Biochemist: The target is a helix-turn-helix transcriptional regulator from Paenibacillus: MYVVGECRLRALLKDRKLSQAELGRRTGISRSQIGHWINDRKRVGVMGLDKARTIAEVLGLDSPYEIYEWDEIVPDKAASE

The starting antibody Fv is: VH: QVQLQESGPGLVKPSETLSLTCTVSGFSLSDYSKHWVRQAPGKGLEWLGVIDGDGDADYNTPFTSRLTISVDTSKNQFSLKLSSVTAADTAVYYCARSDILAFDHWGQGTLVTVSS VL: EIVLTQSPDFQSVTPKEKVTITCRASQSVRKSLHWYQQKPDQSPKLLIKHASTLESGIPSRFSGSGSGTDFTLTINSLEAEDAATYYCQQSQSYPLTFGQGTKLEIK

Predicted complex (target, then binder):
């Protein structure tokens, strides 16, 4: 099972020297929504796939998966005997 | 409308610091990434560095030890300081703004000559 | 570092002809490639952004195409005022880099 971890959007924007305002203008996504994904992850959750694809295209990412950290939950192999 | 204008001394002595200021109007410095680009006489364009809307800067590799880019929002200005200059730093210096890193507005450029 | 190589370095062209300038990147820049025009003693002017988007105020005879590593700027029916040097620039990764330029002259 793959689980979505922390949002990496703040780091991605910082690495590219881009502002949240810039991303909002190019994507058509509101600055407040972008800020919520970055700052309020626990309340607003994970962005929809349509938003993730749009942001990945604008930022020139290889995959929308780069916008988040990921964890894998692996069953305890001792229980498999 | 959107305007950028470079200002500073046109003549700088070798080993001294080249200092330029870009004064902007028609946009907020916090909303755009701003850049310095130079062009040696008869040569192509060379990107020097960027400062983002939060005031964090990054520099082209050859300049990381000599170049500082800063912003003064109260004056609508961002600035360039290039230390330890040589004749190789003689160029026209442009300030520019970008939107998703396409340079949509440029200053008119200012020639800086490094001469003993 | 991503190196951009333009072709040709120089071209002498008759008015009203179609002109094609190419830019090749040393690795993929996806669509993060932009084109500029620079006339003598002037600053560069953005023509095409993000491979194919025409900048506001630029005549429709200019167009851009390509993705990845191979890009083309096209001037459909060249005009006398198009005599200039043209540069490509990538923004896929830092440092931002420019091509070496293509100078167009009018016959």
């Amino acid at each position: 099972m793959y689980v979505v971890g922390e949002c990496r959007l703040r780091a991605l924007l910082k690495d590219r020297k881009l502002s949240q305002a810039e991303l909002g203008r190019r994507t058509g996504i509101s600055r407040s929504q972008i800020g919520h994904w970055i700052n309020d992850r626990k309340r607003v959750g994970v962005m929809g796939l349509d938003k993730a694809r749009t942001i990945a295209e604008v930022l020139g990412l290889d995959s929308p998966y780069e916008i988040y950290e990921w964890d894998e939950i692996v069953p305890d192999k001792a229980a498999s005997e | 409308q959107v305007q950028l204008q470079e200002s500073g001394p046109g003549l700088v002595k070798p080993s001294e610091t080249l200092s330029l200021t870009c004064t902007v109007s028609g946009f907020s410095l916090s909303d755009y990434s701003k850049h310095w680009v130079r062009q040696a006489p008869g040569k192509g364009l060379e990107w020097l560095g960027v400062i983002d809307g939060d005031g964090d800067a990054d520099y082209n590799t050859p300049f990381t030890s000599r170049l500082t880019i800063s912003v003064d929002t109260s004056k609508n200005q961002f600035s360039l300081k290039l230390s330890s200059v040589t004749a190789a730093d003689t160029a026209v210096y442009y300030c520019a703004r970008s939107d998703i890193l396409a340079f949509d507005h440029w200053g008119q450029g200012t020639l800086v000559t490094v001469s003993s | 570092e991503i190196v951009l190589t333009q072709s040709p370095d120089f071209q002498s062209v008759t008015p009203k002809e179609k002109v094609t300038i190419t830019c090749r990147a040393s690795q993929s820049v996806r669509k993060s490639l932009h084109w500029y025009q620079q006339k003598p003693d002037q600053s560069p002017k953005l023509l095409i952004k993000h491979a194919s988007t025409l900048e506001s105020g630029i005549p429709s005879r200019f167009s851009g195409s390509g993705s990845g590593t191979d890009f083309t700027l096209t001037i459909n029916s060249l005009e006398a005022e198009d005599a200039a040097t043209y540069y490509c620039q990538q923004s896929q990764s830092y440092p931002l880099t420019f091509g070496q330029g293509t100078k167009l002259e009018i016959k």

Structural biologist: All structures and outcomes here are computed predictions, with none confirmed by experiment.

Biochemist: Numbering each chain sequentially, with HC for heavy and LC for light, what is the expected affinity change for HC D99K?

Structural biologist: A predicted decrease, so the starting design stays. HC D99, in CDR-H3, forms a salt bridge with target R25 but also lies near the like-charged target E22. Lysine might suit E22, yet it would probably repel R25. The candidate has no reliable placement on the target, so that explanation is an inference.

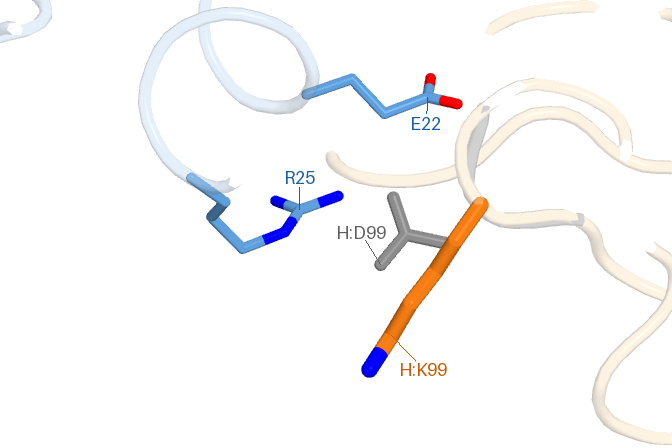
HC D99K overlaid on the earlier design's pose, with the old side chain gray, the new one orange, and target E22 and R25 blue. In every panel, a dashed line is a polar contact in that particular model; the description keeps to bonds found in a majority of the models.

Biochemist: If HC I100M were made, would you call the result a stronger or weaker binder?

Structural biologist: Stronger, by prediction, and it becomes the best design so far. This CDR-H3 isoleucine rests against target L18, E22, R26 and V58, with a backbone hydrogen bond to E22. Methionine keeps all but the V58 contact, while HC D31 loses its backbone hydrogen bond to target R25. A flexible, unbranched side chain may fit more comfortably, but the contacts alone don't explain the gain.

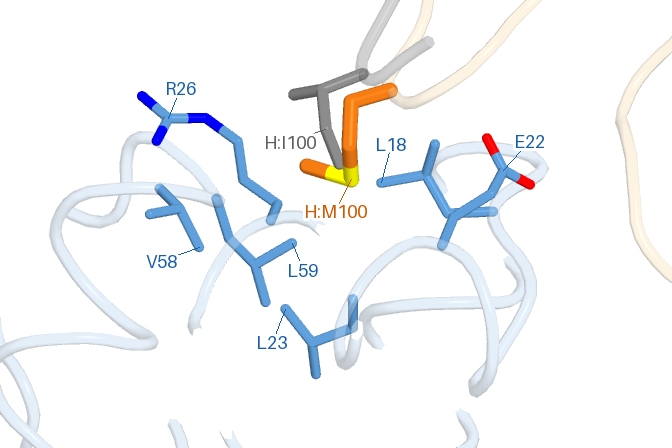
HC I100M with target L18, E22, L23, R26, V58 and L59.

Biochemist: Is the interaction likely to be reinforced by HC D52I together with LC Y94N?

Structural biologist: No, likely undermined. In CDR-H2, isoleucine keeps the contact with target K17 but cannot make the aspartate's salt bridge to target K14. In CDR-L3, tyrosine lies against target R16 and K17 and hydrogen bonds to the R16 backbone, whereas asparagine only grazes target D15 and K17. HC D54 also loses its salt bridge and LC Q92 its hydrogen bond, although HC D31 and S33 gain contacts. Either mutation could be responsible, and neither is kept.

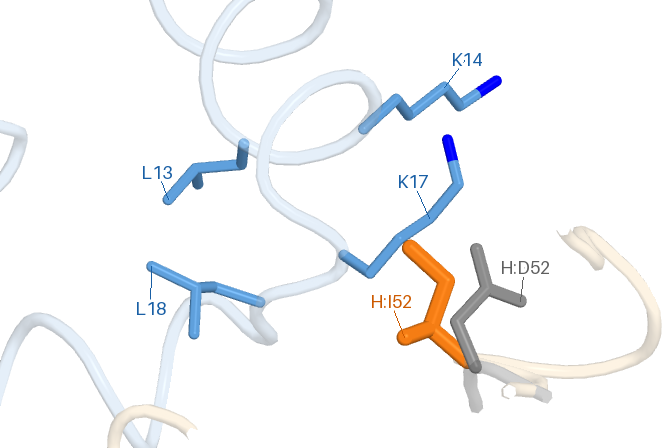
HC D52I with target L13, K14, K17 and L18.

Biochemist: How would binding shift if the binder took on HC Y32L?

Structural biologist: It would likely weaken a great deal. This CDR-H1 tyrosine leans on target R25, and aromatic rings make good partners for arginine's flat charged group. The leucine candidate cannot be placed with confidence, suggesting that the ring matters in this version of the binder.

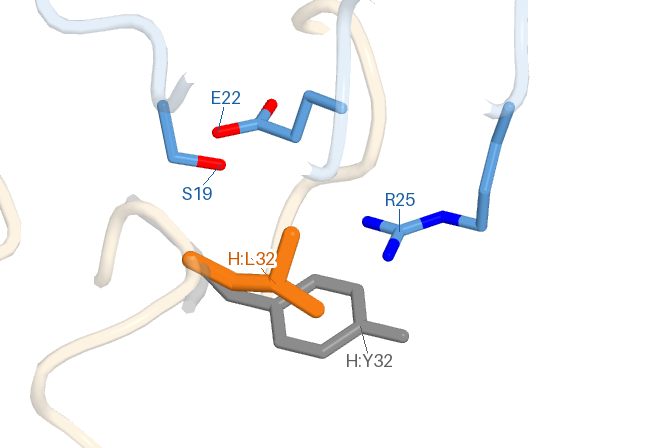
HC Y32L overlaid on the earlier pose, with target S19, E22 and R25.

Biochemist: What affinity change do you expect for HC D31E with HC A57L?

Structural biologist: A large predicted decrease. In the best design so far, HC D31 in CDR-H1 makes a backbone hydrogen bond to target S19 and a salt bridge with target R31. HC A57, in CDR-H2, just brushes target K17. Glutamate may carry the charge too far out, or leucine may crowd its loop, but the new arrangement is uncertain and the effects can't be separated.

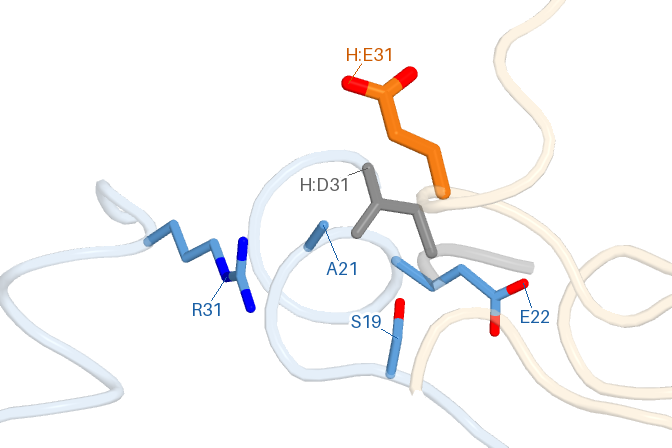
HC D31E with target S19, A21, E22 and R31.

Biochemist: Would HC Y32Q make a stronger or weaker binder?

Structural biologist: Much weaker, in the prediction. Tyrosine's contact with target R25 gives way to a complex with no dependable geometry. Polar glutamate fares poorly here just as nonpolar leucine does, perhaps because neither offers the arginine an aromatic face.

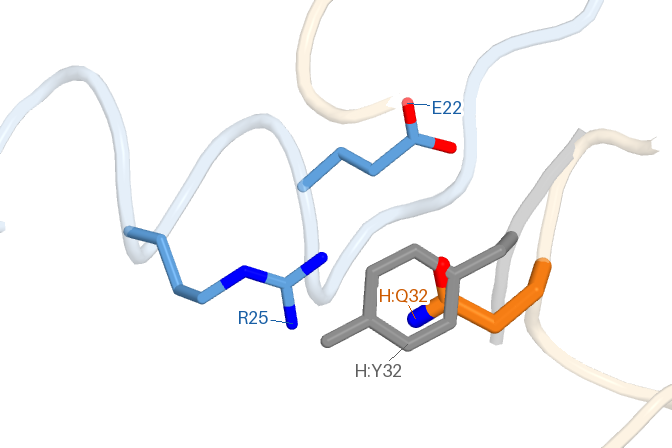
HC Y32Q overlaid on the earlier pose, with target E22 and R25.

Biochemist: Are HC D31Y and HC D99T together likely to reinforce the interaction?

Structural biologist: No, they likely undermine it severely. They remove the charges that pair with target R31 and R25, respectively, and no clear binding mode emerges. Losing acidic partners for those arginines is a plausible cause, though tyrosine's bulk could also contribute.

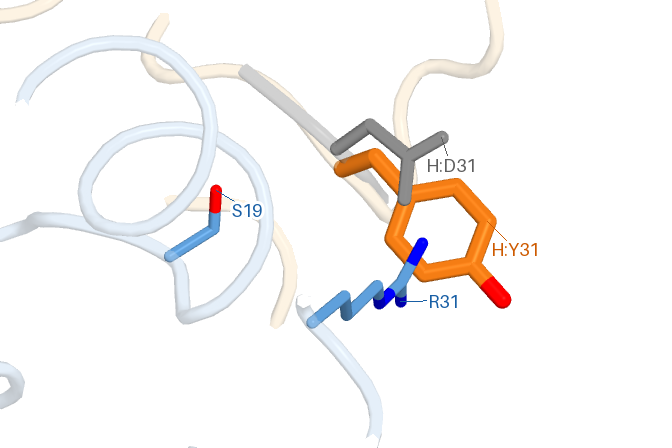
HC D31Y overlaid on the earlier pose, with target S19 and R31.

Biochemist: How would binding respond to HC D58Y?

Structural biologist: It would likely weaken. At this CDR-H2 position, aspartate and tyrosine both make only glancing contact with target K17, so the contacts offer no clear reason.

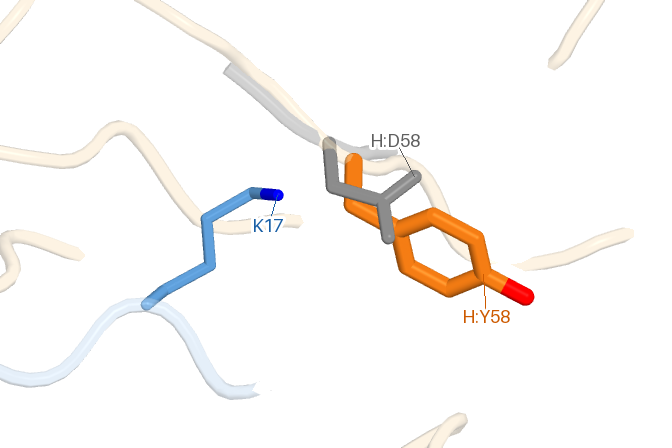
HC D58Y with target K17.

Biochemist: What is the expected affinity change for LC H50Q?

Structural biologist: A steep computed decrease. LC H50, in CDR-L2, sits against target R26, while the glutamine candidate's position is unresolved. Histidine's flat ring may support the arginine in a way that a flexible amide side chain cannot.

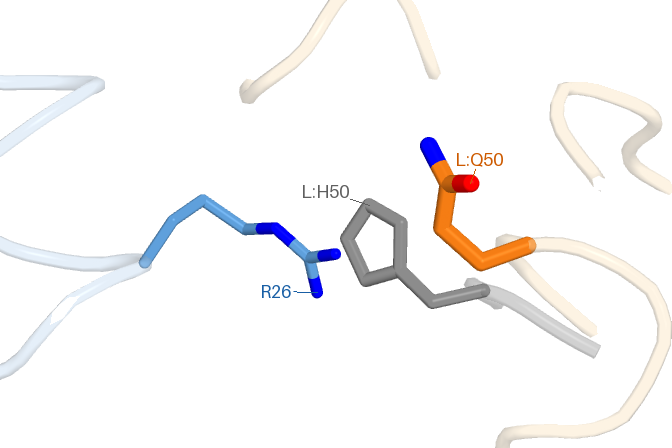
LC H50Q with target R26.

Biochemist: With HC D56W, would you call the binder stronger or weaker?

Structural biologist: Far weaker, as modelled. HC D56, in CDR-H2, lies against target K14 and joins HC D52 and D54 in pairing with its charge. Tryptophan puts a large neutral ring into that acidic cluster and probably disrupts it, though its own contacts can't be read reliably.

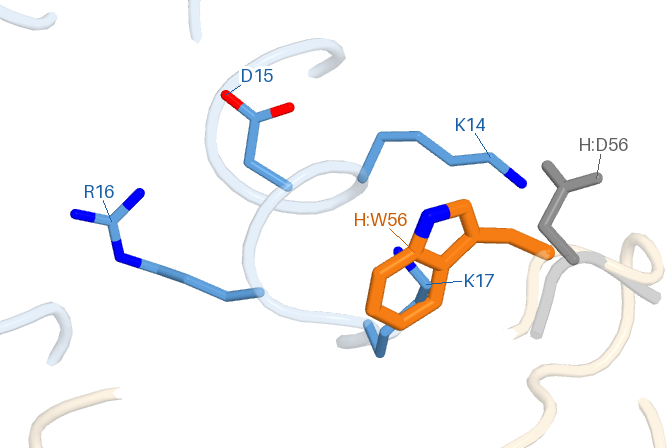
HC D56W overlaid on the earlier pose, with target K14, D15, R16 and K17.

Biochemist: Is the interaction likely to be reinforced by HC D99G plus LC R30G?

Structural biologist: No, likely undermined, and badly. HC D99 pairs with target R25, and LC R30, in CDR-L1, rests on target G60 in a loop. Glycine removes both side chains and may loosen the binder's loops. The candidate has no trustworthy placement, and neither mutation can be singled out.

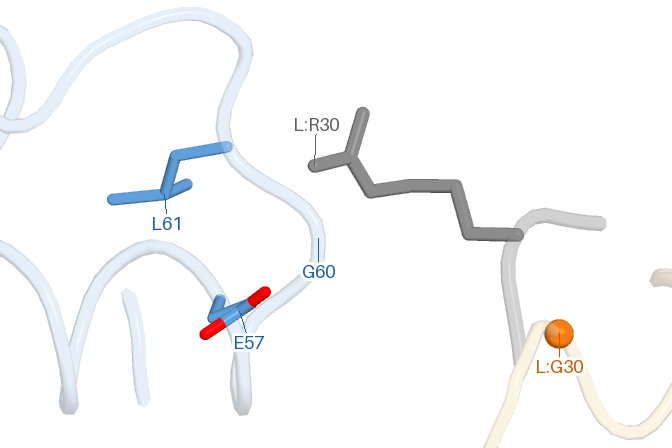
LC R30G with target E57, G60 and L61.

Biochemist: How would binding shift with HC M100W?

Structural biologist: It would probably not shift, so methionine stays. Tryptophan retains the contacts with target L18, E22 and R26, reaches target L13, L23, V58 and L59, and hydrogen bonds to the V58 backbone. HC D31 gains contacts too, while LC Q92 loses its hydrogen bond to target G60. This largely hydrophobic patch seems to have room for a big ring, but touching more of it brings no predicted benefit.

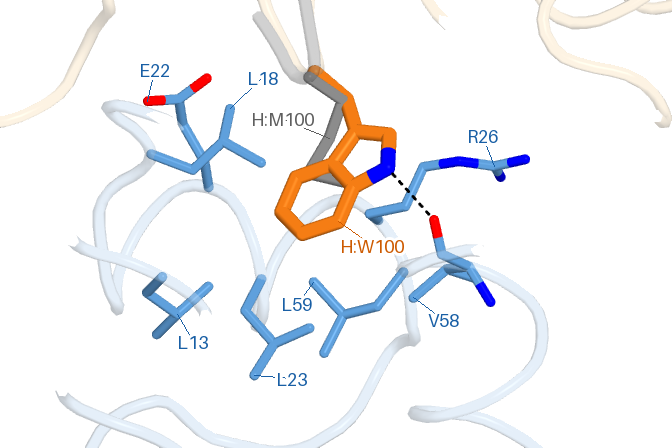
HC M100W with target L13, L18, E22, L23, R26, V58 and L59.

Biochemist: What should happen to affinity with HC D31N and LC Q92T?

Structural biologist: It is predicted to fall sharply. Asparagine lacks the charge that HC D31 offers target R31. In CDR-L3, threonine may be too short to reach the target G60 backbone as glutamine does. Either loss could matter, and the modelled complex is too uncertain to say more.

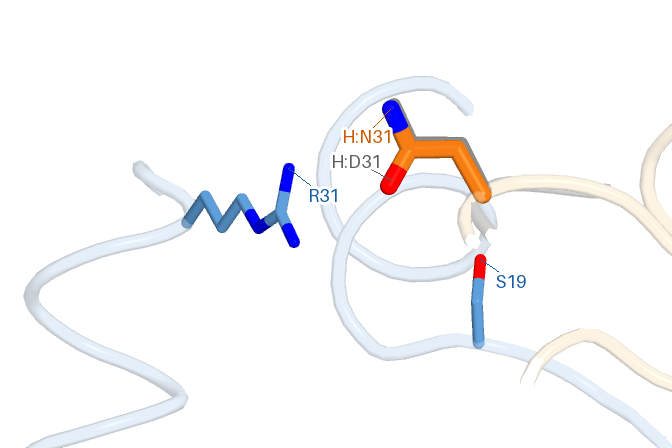
HC D31N overlaid on the earlier pose, with target S19 and R31.

Biochemist: If HC D56Y were made, would the binder be stronger or weaker?

Structural biologist: The prediction is much weaker. Tyrosine cannot replace the salt bridge to target K14, and the candidate finds no convincing fit. Together with the tryptophan result, this suggests the position needs a negative charge, a small side chain, or both.

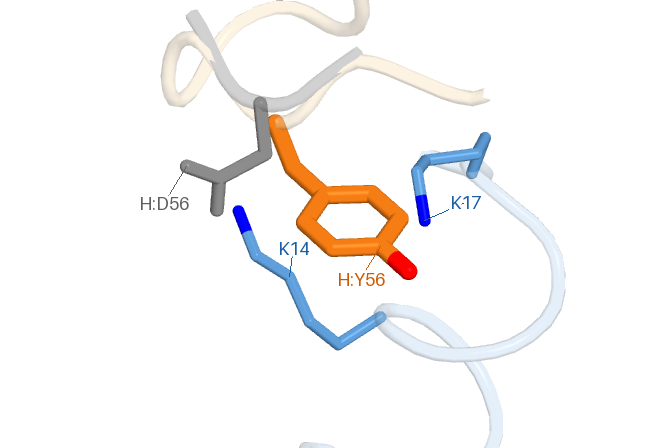
HC D56Y overlaid on the earlier pose, with target K14 and K17.

Biochemist: Is the interaction likely to be reinforced by LC T53E?

Structural biologist: Yes, likely reinforced, and the mutation joins HC I100M in the best design so far. This CDR-L2 threonine has no consistent contact with the target. Glutamate, longer and negatively charged, forms a salt bridge with target R26, which already lies against LC H50 and HC M100. That pairing probably explains the gain, although HC D31 also picks up a contact with target A21.

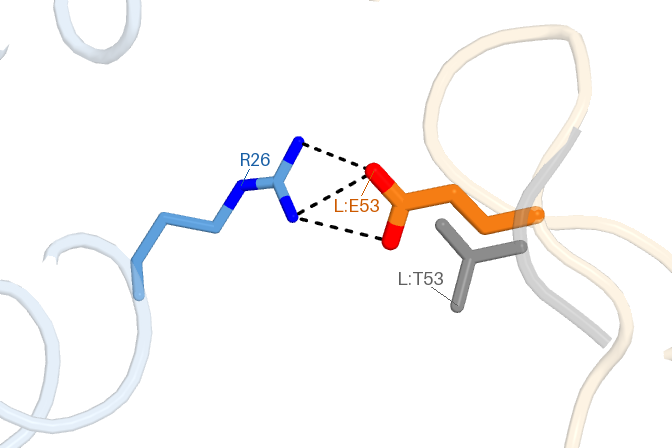
LC T53E with target R26.

Biochemist: How would binding shift if that design took on HC Y32L and HC D58A?

Structural biologist: It would probably strengthen, and both are kept. Leucine rests on target E22, where tyrosine leaned on target R25, and alanine only skims target K17, as aspartate did. HC D31 gives up target A21 and R31, gains a hydrogen bond to target S19, and takes over the R25 salt bridge from HC D99. LC R30 adds a hydrogen bond to the target L61 backbone.

HC Y32L alone is strongly unfavorable in the earlier background, so its effect appears to depend on HC D58A, LC T53E or both. Neither new mutation can take the credit by itself.

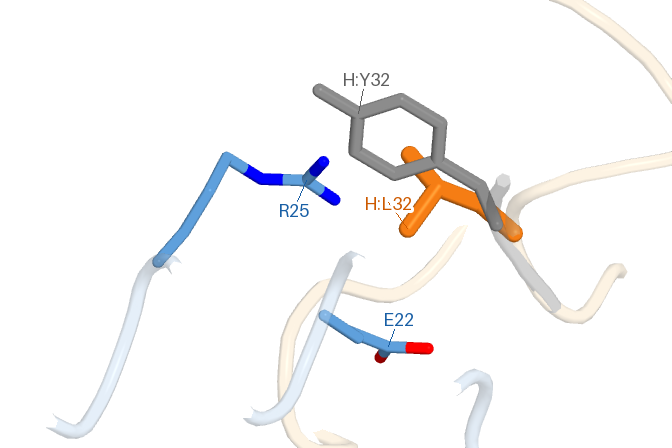
HC Y32L with target E22 and R25.

Biochemist: Which design is best overall?

Structural biologist: The one carrying HC Y32L, D58A and I100M with LC T53E. It is predicted to bind far better than the start, with a confidently modelled interface. Its sequence is: VH: QVQLQESGPGLVKPSETLSLTCTVSGFSLSDLSKHWVRQAPGKGLEWLGVIDGDGDAAYNTPFTSRLTISVDTSKNQFSLKLSSVTAADTAVYYCARSDMLAFDHWGQGTLVTVSS VL: EIVLTQSPDFQSVTPKEKVTITCRASQSVRKSLHWYQQKPDQSPKLLIKHASELESGIPSRFSGSGSGTDFTLTINSLEAEDAATYYCQQSQSYPLTFGQGTKLEIK

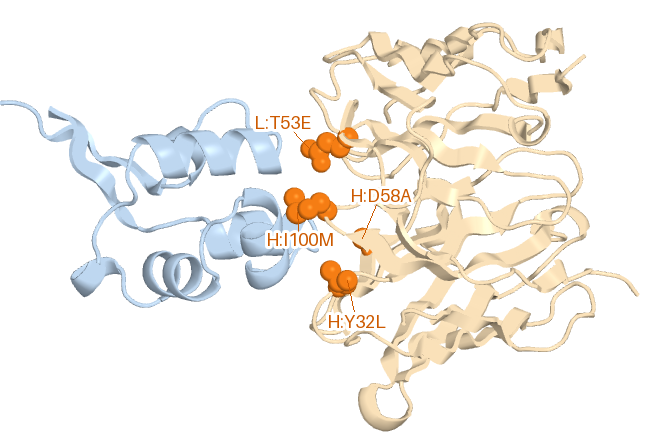
The whole final complex, with the target pale blue, the binder pale orange, and side chains that differ from the start as orange spheres.

Biochemist: What does this target want from a binder?

Structural biologist: The predictions favor acidic side chains facing its lysines and arginines: HC D52, D54 and D56 around target K14, HC D31 at target R25, and LC E53 at target R26. LC R30 supplies the opposite charge for target D62.

They also favor hydrophobic side chains over target L18, supplied by HC M100 and L101, with methionine ahead of isoleucine and level with tryptophan at HC 100. Rings appear useful at LC H50, against target R26, and LC Y94, against target R16 and K17. HC S33 and LC Q92 provide hydrogen bonds to the target's backbone.

The predictions argue against bulky aromatics at HC 56 or 58, lysine at HC 99, and glutamine at LC 50 or HC 32. Every candidate replacing HC D31 also fares poorly, though always with another mutation present. Leucine at HC 32 is favored only in the design that also has HC A58 and LC E53, so those residues are best carried together.